A binder for this site on a bacterial SRPBCC domain-containing protein faced a problem of mixed chemistry. Charged and polar target side chains, which give up water reluctantly, lay among small nonpolar ones such as proline and valine. Covering such a surface meant supplying both polar partners and hydrophobic packing within a short distance.

Target sequence: MTVGYQRIKGLREQGQRRSGEYEASKSRTLPVSLTKLYRAFSQPRLQSQWLPDVTLAVRSATPNKYIHITWEDGTSVDAGFTSKARSKAQVAVQHRKLQSKEAANRMKQYWTERLDALAEMLAPGGNGKS

Starting nanobody sequence: QVQLVESGGGLVQAGASLRLSCAASGSISDYKNAEFGWYRQAPGKQRELVAAINVYNDITNYADSVKGRFTISRDRAKNMVYLQMNSLKPEDTAVYYCNFWGIKYGTKYDSWGQGTQVTVSS

Predicted structure:
Amino acid sequence: MTVGYQRIKGLREQGQRRSGEYEASKSRTLPVSLTKLYRAFSQPRLQSQWLPDVTLAVRSATPNKYIHITWEDGTSVDAGFTSKARSKAQVAVQHRKLQSKEAANRMKQYWTERLDALAEMLAPGGNGKS
Amino acid sequence: QVQLVESGGGLVQAGASLRLSCAASGSISDYKNAEFGWYRQAPGKQRELVAAINVYNDITNYADSVKGRFTISRDRAKNMVYLQMNSLKPEDTAVYYCNFWGIKYGTKYDSWGQGTQVTVSS
Repeated sequence: MTVGYQRIKGLREQGQRRSGEYEASKSRTLPVSLTKLYRAFSQPRLQSQWLPDVTLAVRSATPNKYIHITWEDGTSVDAGFTSKARSKAQVAVQHRKLQSKEAANRMKQYWTERLDALAEMLAPGGNGKS
Repeated sequence: QVQLVESGGGLVQAGASLRLSCAASGSISDYKNAEFGWYRQAPGKQRELVAAINVYNDITNYADSVKGRFTISRDRAKNMVYLQMNSLKPEDTAVYYCNFWGIKYGTKYDSWGQGTQVTVSS
């Protein structure tokens, strides 16, 4: 995605965040262990199976809790991981620093589609080896 | 092309320690989204991840069965990858493989060493 910039001093669009940035959020609960869900984000080999069109620069991570990512366009992605049961875990993705409401809508749909692909990869009979 | 040579395997008693070494050759800097890993394969079982380390940010991942006992590390200057294995158990007996995985110009590359045998007697 290529974003052109024009700086227009003084005005915020309705719905704009305090910083002038927009966010997209999406979560998904999957019937897998917390560790398995975390690995899908933290291991490049697994990551490439459900995010084939990007390379993620992980800034920092706390095992099984958080991963902080710099997206290719310089925006930020934060993934949080929560155990719901022994074989049930949730990931919540927050994509921040987006430049427009339209970009936020596109990224919300993108993460919806990518998390669906992740669910397919991790399903029983799926080929998501670790 | 990345090439890998393991060493350090052997026969040890339960409770002992071993350090496996993996010498990597070739240009690592050409790859995006890359990692080194140690995998193992016991007789009659599928190859499984033991530990992995991200090339650029050193984030690690471990199999649950080895957490707290095994440590993956790198020496960037020598282009070496290590697996420190402490408190070894008979169920750790396997051939251990060094792995490099990365993406270069949109293509996935997956390189494996020859393997080194680790045998832990009870």

All structures and outcomes here were computed, and none was checked by experiment. Residues were numbered sequentially along each chain, without an antibody numbering scheme.

In the starting model, the nanobody's CDR1 and CDR3 gathered around target P44 and R45, while CDR2 reached toward target S42 and V58. A script made each new design by applying swaps to the best one so far, the incumbent.

## Design 1: N57F/N99W/W101Y/D110E

Three of these swaps involved binder residues that met target R45. N99 hydrogen-bonded to it, D110 formed a salt bridge with it, and W101 lay against it as well as P44 and S48. In CDR2, N57 bonded to the backbone of target V58.

The predicted effect was strongly negative, and no reliable complex emerged. A bulky tryptophan at 99 may have crowded the arginine while removing a polar partner, but no swap could be blamed individually.

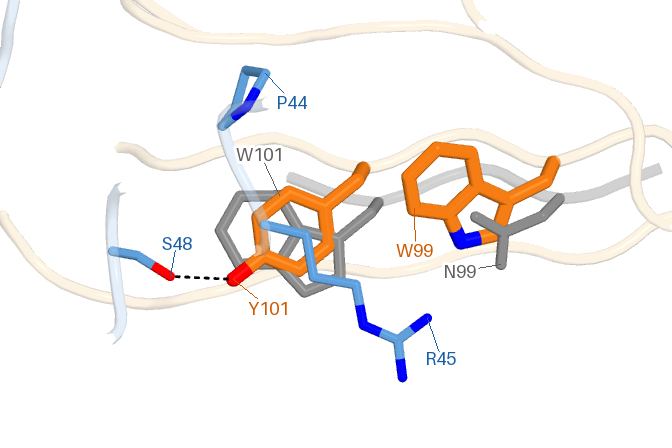
W101Y and N99W beside target P44, R45 and S48, with old side chains in gray, new ones in orange and target residues in blue. Each close-up shows one of several predicted models, with close polar atoms joined by dashes; the text counts only contacts that most of the models share.

## Design 2: N33Y/W101D/I103F/K108R

Binder N33 and W101 both rested on target P44. In CDR3, K108 only grazed target S48, and I103 had no lasting contact.

This set was predicted to impair binding severely, so the starting nanobody remained the incumbent. The variant could not be placed with confidence. One plausible cause was trading the broad ring at 101 for a small carboxylate, a poor cover for proline.

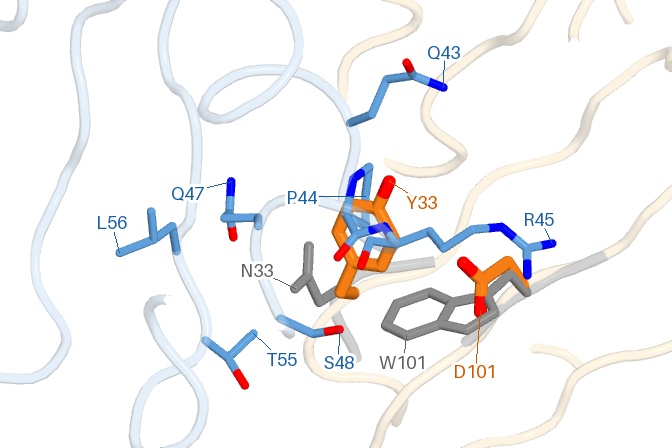
N33Y and W101D near target P44, R45, Q47 and S48.

## Design 3: D30Y/I59L/W101Y/I103T

Binder I59 sat against target V58, S60 and A61, and W101 covered target P44, R45 and S48. Neither D30 in CDR1 nor I103 in CDR3 touched the target steadily.

The design was superior by the score and became the incumbent. L59 settled against target S42, V58 and I67. Y101 kept the packing on target P44 and R45 and hydrogen-bonded to S48, which T103 just brushed, while Y30 made no steady contact. Elsewhere, binder E35 gained a salt bridge to target R45 and the K32 backbone bonded to target T55, although N57 lost its bond to target V58.

Leucine's shape and tyrosine's hydroxyl were both plausible contributors. Evidently W101Y, also present in design 1, could be accommodated in different company.

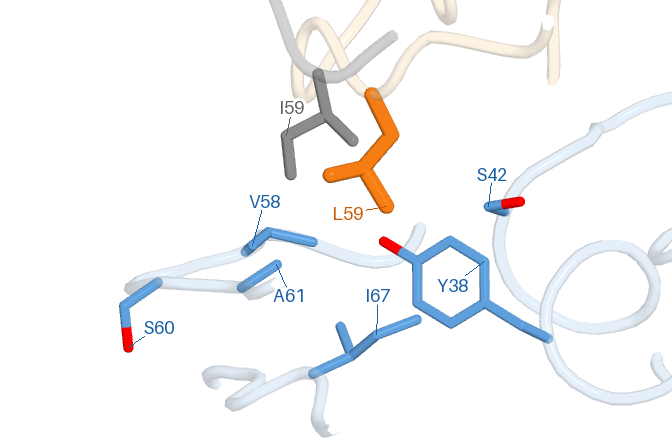
I59L among target S42, V58, S60, A61 and I67.

## Design 4: K32S

In the new incumbent, K32 of CDR1 leaned on target D53, formed a salt bridge with target E72 and bonded through its backbone to target T55.

Serine was predicted to be very harmful, leaving no trustworthy binding geometry. Because it could in principle have made the same backbone bond, the loss probably reflected lysine's reach and positive charge beside two acidic target residues.

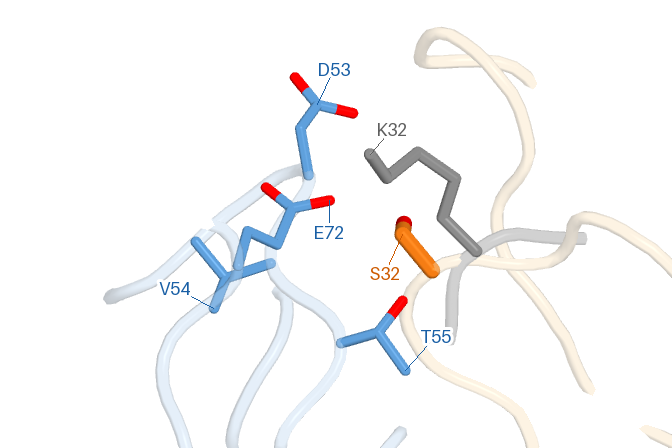
K32S beside target D53, T55 and E72.

## Design 5: K32I/N33S/E35L/N57I

Along with K32, this design replaced binder N33 and E35, which flanked target P44 and paired with target Q47 and R45, respectively. Binder N57 touched target V58 and bonded to the backbone of target L56.

The result was far inferior by the score, with no dependable pose. Three polar side chains had become hydrocarbons, presumably leaving their target partners unsatisfied. Given design 4, losing the lysine alone might have sufficed.

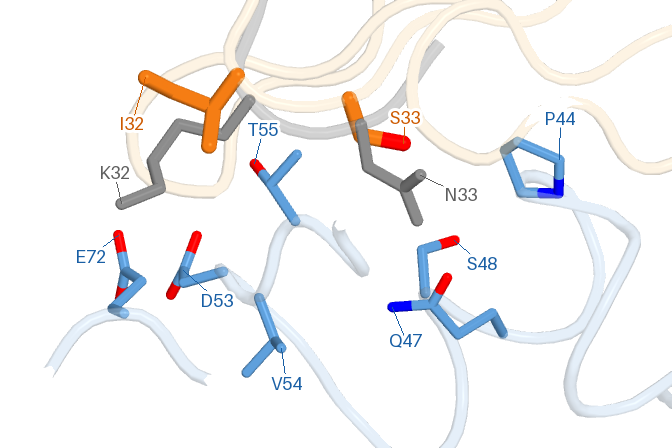
K32I and N33S near target P44, Q47, D53 and E72.

## Design 6: V55I

Binder V55 belonged to CDR2 but had no stable contact with the target.

Isoleucine was predicted to be harmless, though no real gain, and the incumbent stayed. I55 likewise found no partner, while binder T103 settled onto target S48. An extra carbon outside the contact surface apparently mattered little.

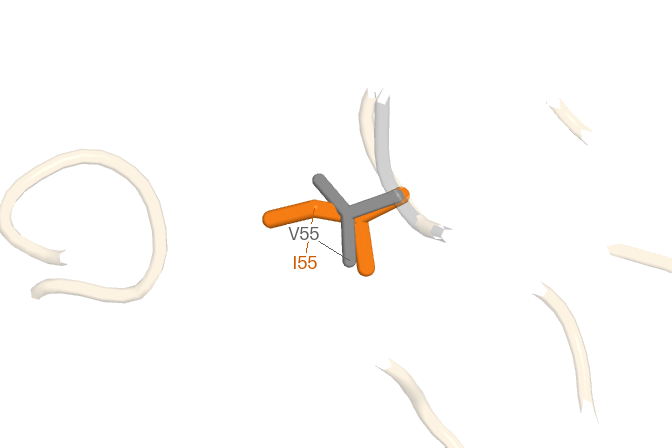
V55I, with no target residue near enough to be drawn.

## Design 7: A34I/L59G/Y105G/G106P

Binder A34 lightly touched target P44, and L59 nestled against target S42, V58 and I67. In CDR3, the backbones of Y105 and G106 hydrogen-bonded to target D53.

Together the swaps had a negative predicted effect and were dropped. G59 lost the leucine's packing, G105 and P106 only skimmed target D53, and I34 got no more from target P44 than alanine had. Removing two large side chains was a likely cost, which new hydrogen bonds from binder N33 and N61 seemingly could not repay.

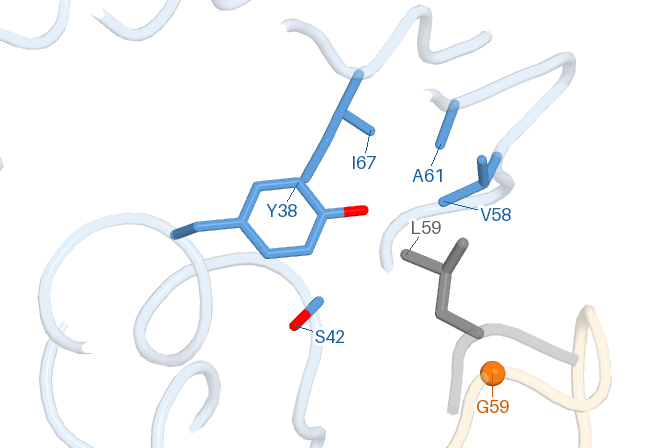
L59G beside target S42, V58 and I67.

## Design 8: V55I/Y56G/G106P

Two earlier swaps returned alongside a change to binder Y56, which lay on target T55. Binder V55 had no steady partner, and G106 made its backbone bond to target D53.

The combination was predicted to improve binding, and all three swaps were carried forward. None of the new residues touched the target steadily. Instead, binder E35 and framework Y39 gained hydrogen bonds to target Q43, and framework L49 met target R39. The binder's K32 backbone bond and E35 salt bridge were among the losses.

A flexible glycine in CDR2 and a rigid proline in CDR3 may have let the nanobody reseat itself, but the local contacts did not explain the gain.

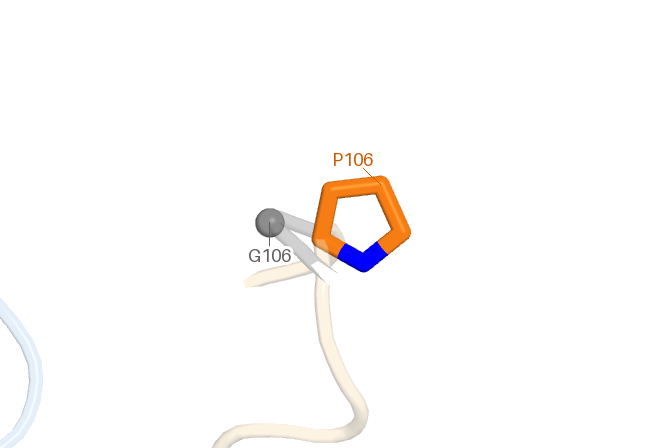
G106P, with no target residue within drawing range.

## Design 9: Y105N

Binder Y105 now rested against P52 and D53 in a target loop.

Asparagine was far inferior by the score. It kept contact with target D53 but lost P52, and farther away binder E35 lost its bond to the backbone of target R45. The small amide probably could not replace an aromatic face against proline, and the disturbance seemed to spread across the interface.

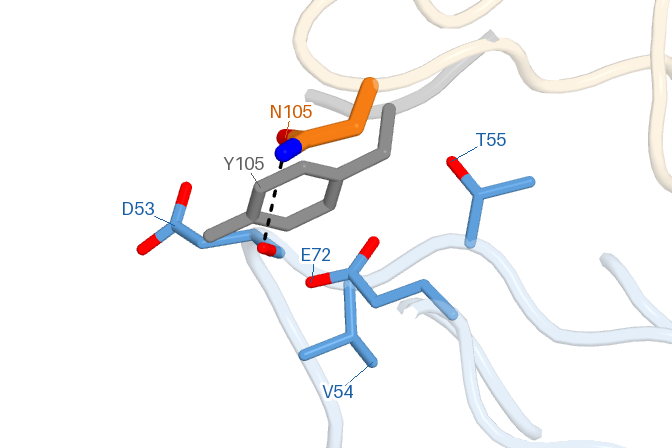
Y105N near target D53, V54 and T55.

## Design 10: L59I

This swap restored the starting residue at binder position 59, where leucine was touching target S42 and V58.

The reversal was predicted to be strongly harmful. Isoleucine shifted to target S60 and A61, and binder E35 lost its bonds to target Q43 and R45, despite new binder contacts with target R39. Since the two side chains are isomers, shape was the likely cause: isoleucine branches nearer the backbone. This supported a role for I59L in design 3.

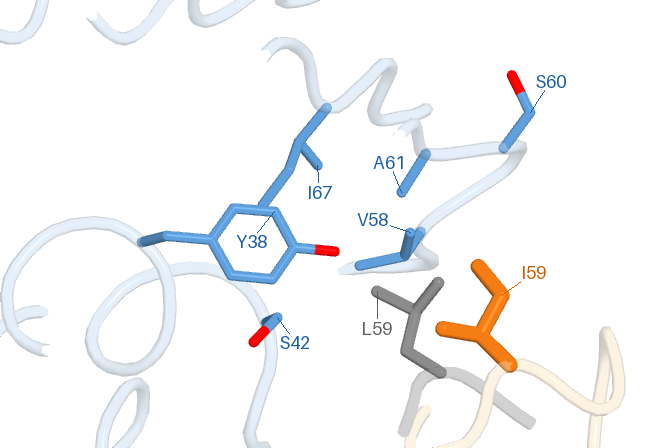
L59I among target S42, V58, S60 and A61.

## Design 11: K32Q/E35L/N57Y

By this point binder K32 only brushed target T55, and N57 lay against target V58. Binder E35 contacted target P44 and hydrogen-bonded to target Q43 and the R45 backbone.

Predicted binding was badly impaired, and no convincing complex formed. Leucine could not reproduce the glutamate's hydrogen bonds, making E35L a suspect, as in design 5. The bulk at 57 or the lost charge at 32 could also have contributed.

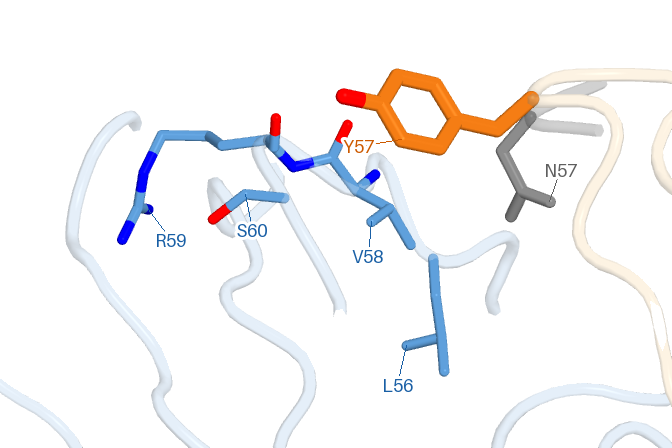
N57Y beside target L56, V58, R59 and S60.

## Design 12: N61S

N61 in CDR2 touched target R39 and hydrogen-bonded to target S42.

Serine was predicted to be helpful, and this design took over as incumbent. S61 gave up the hydrogen bond and fitted against target R39 and Q43. Binder N33 gained a bond to the backbone of target V54, and target Q43 exchanged its bonds with binder E35 and Y39 for one with the N54 backbone. The shorter side chain may have allowed CDR2 to sit closer.

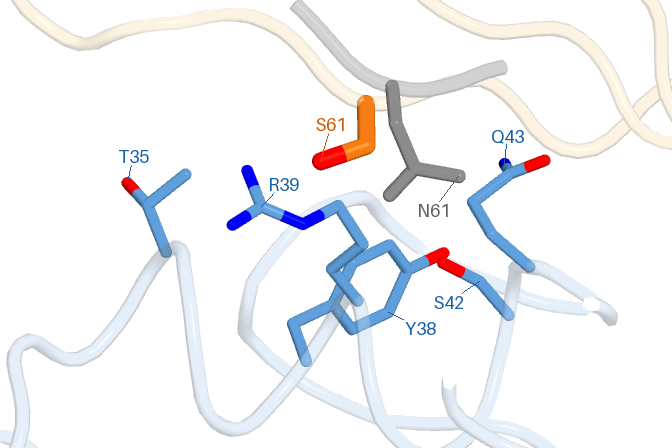
N61S near target R39, S42 and Q43.

## Design 13: Y101Q

Binder Y101 spanned target P44 and R45 and hydrogen-bonded to target S48.

Glutamine had a large negative predicted effect, and the nanobody's placement became uncertain. As glutamine can also form hydrogen bonds, the missing ring was the likelier problem. That fitted both the tolerance of tryptophan at the start and the fate of the design carrying aspartate.

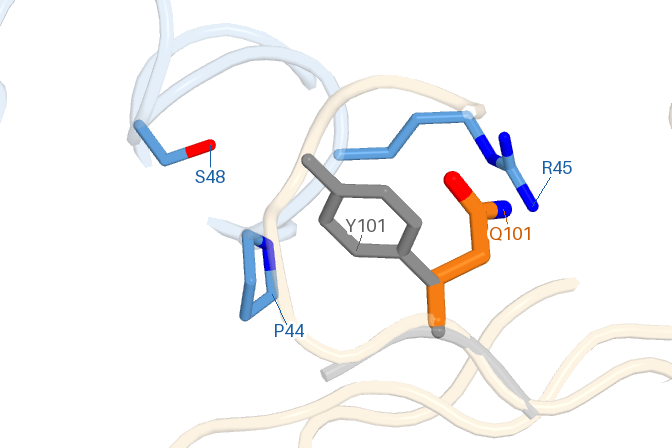
Y101Q beside target P44, R45 and S48.

## Design 14: Y105H

Binder Y105, still lying on target P52 and D53, was exchanged for a smaller, more polar ring.

Histidine was inferior by the score. It touched and hydrogen-bonded to target D53 but, like asparagine, lost target P52. Its milder penalty suggested that a ring preserved some of tyrosine's role, although the incumbents differed and the design containing glycine here had also escaped a severe loss.

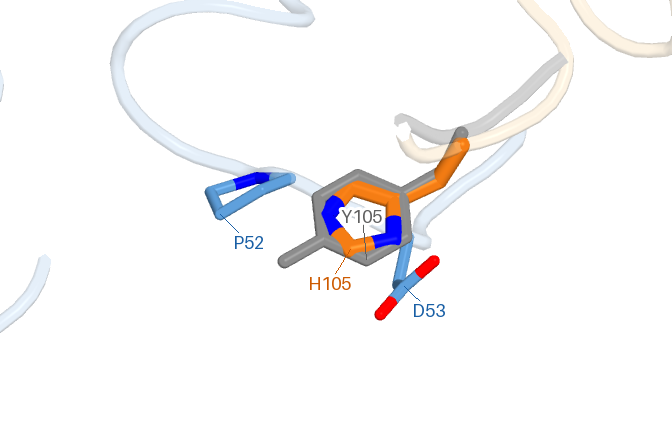
Y105H beside target P52 and D53.

## Design 15: N33L/A34L/N54T/N99Y

Each of these binder asparagines made hydrogen bonds: N33 to target Q47 and V54, N54 to target S42 and Q43, and N99 to target R45. Binder A34 scarcely reached target P44.

The set was predicted to be highly harmful and gave no credible pose. Lost polar partners and added bulk around the target helix were both reasonable explanations, and the individual swaps could not be separated.

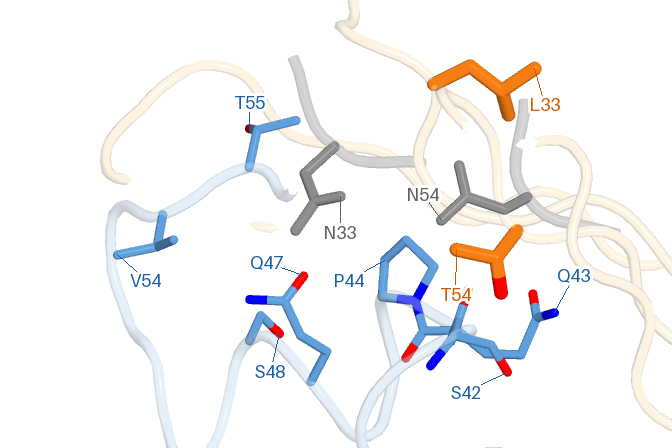
N33L and N54T near target S42, Q43, P44, Q47 and V54.

## What the target asked of a binder

The best overall was design 12, far superior to the start by the score and modelled with a confident interface. It carried D30Y/V55I/Y56G/I59L/N61S/W101Y/I103T/G106P.

Final sequence: QVQLVESGGGLVQAGASLRLSCAASGSISYYKNAEFGWYRQAPGKQRELVAAINIGNDLTSYADSVKGRFTISRDRAKNMVYLQMNSLKPEDTAVYYCNFYGTKYPTKYDSWGQGTQVTVSS

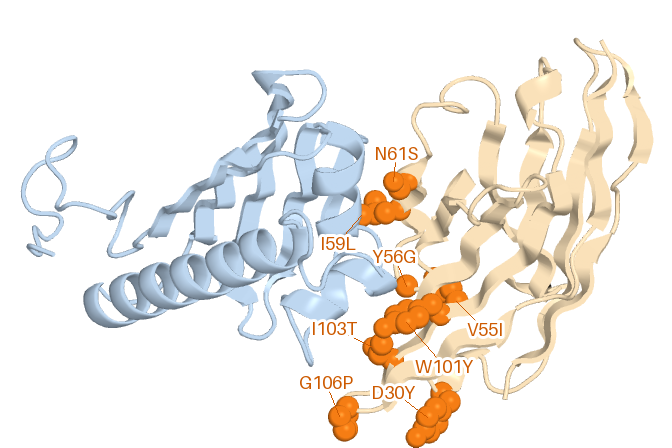
The final complex, with the target in pale blue, the binder in pale orange and side chains that differ from the start as orange spheres.

The predictions favored a polar rim around target P44 and R45. Binder N33 and N54 flanked the proline and bonded to nearby target backbone, while binder E35, Y39, N99 and D110 supplied hydrogen bonds or negative charge to the arginine. Designs that put bulky or nonpolar residues into this rim fared poorly, though always with several swaps at once.

Single swaps gave firmer guidance. The predictions favored tyrosine at binder 101 and 105, each against a target proline, leucine at 59 against target S42 and V58, and a small serine at 61 beside target R39 and Q43. Lysine at 32 was preferred to serine, at least while it reached target D53 and E72. The changes to avoid were shrinking either tyrosine to a smaller polar residue, even one offering a hydrogen bond, and treating isoleucine as interchangeable with leucine at 59.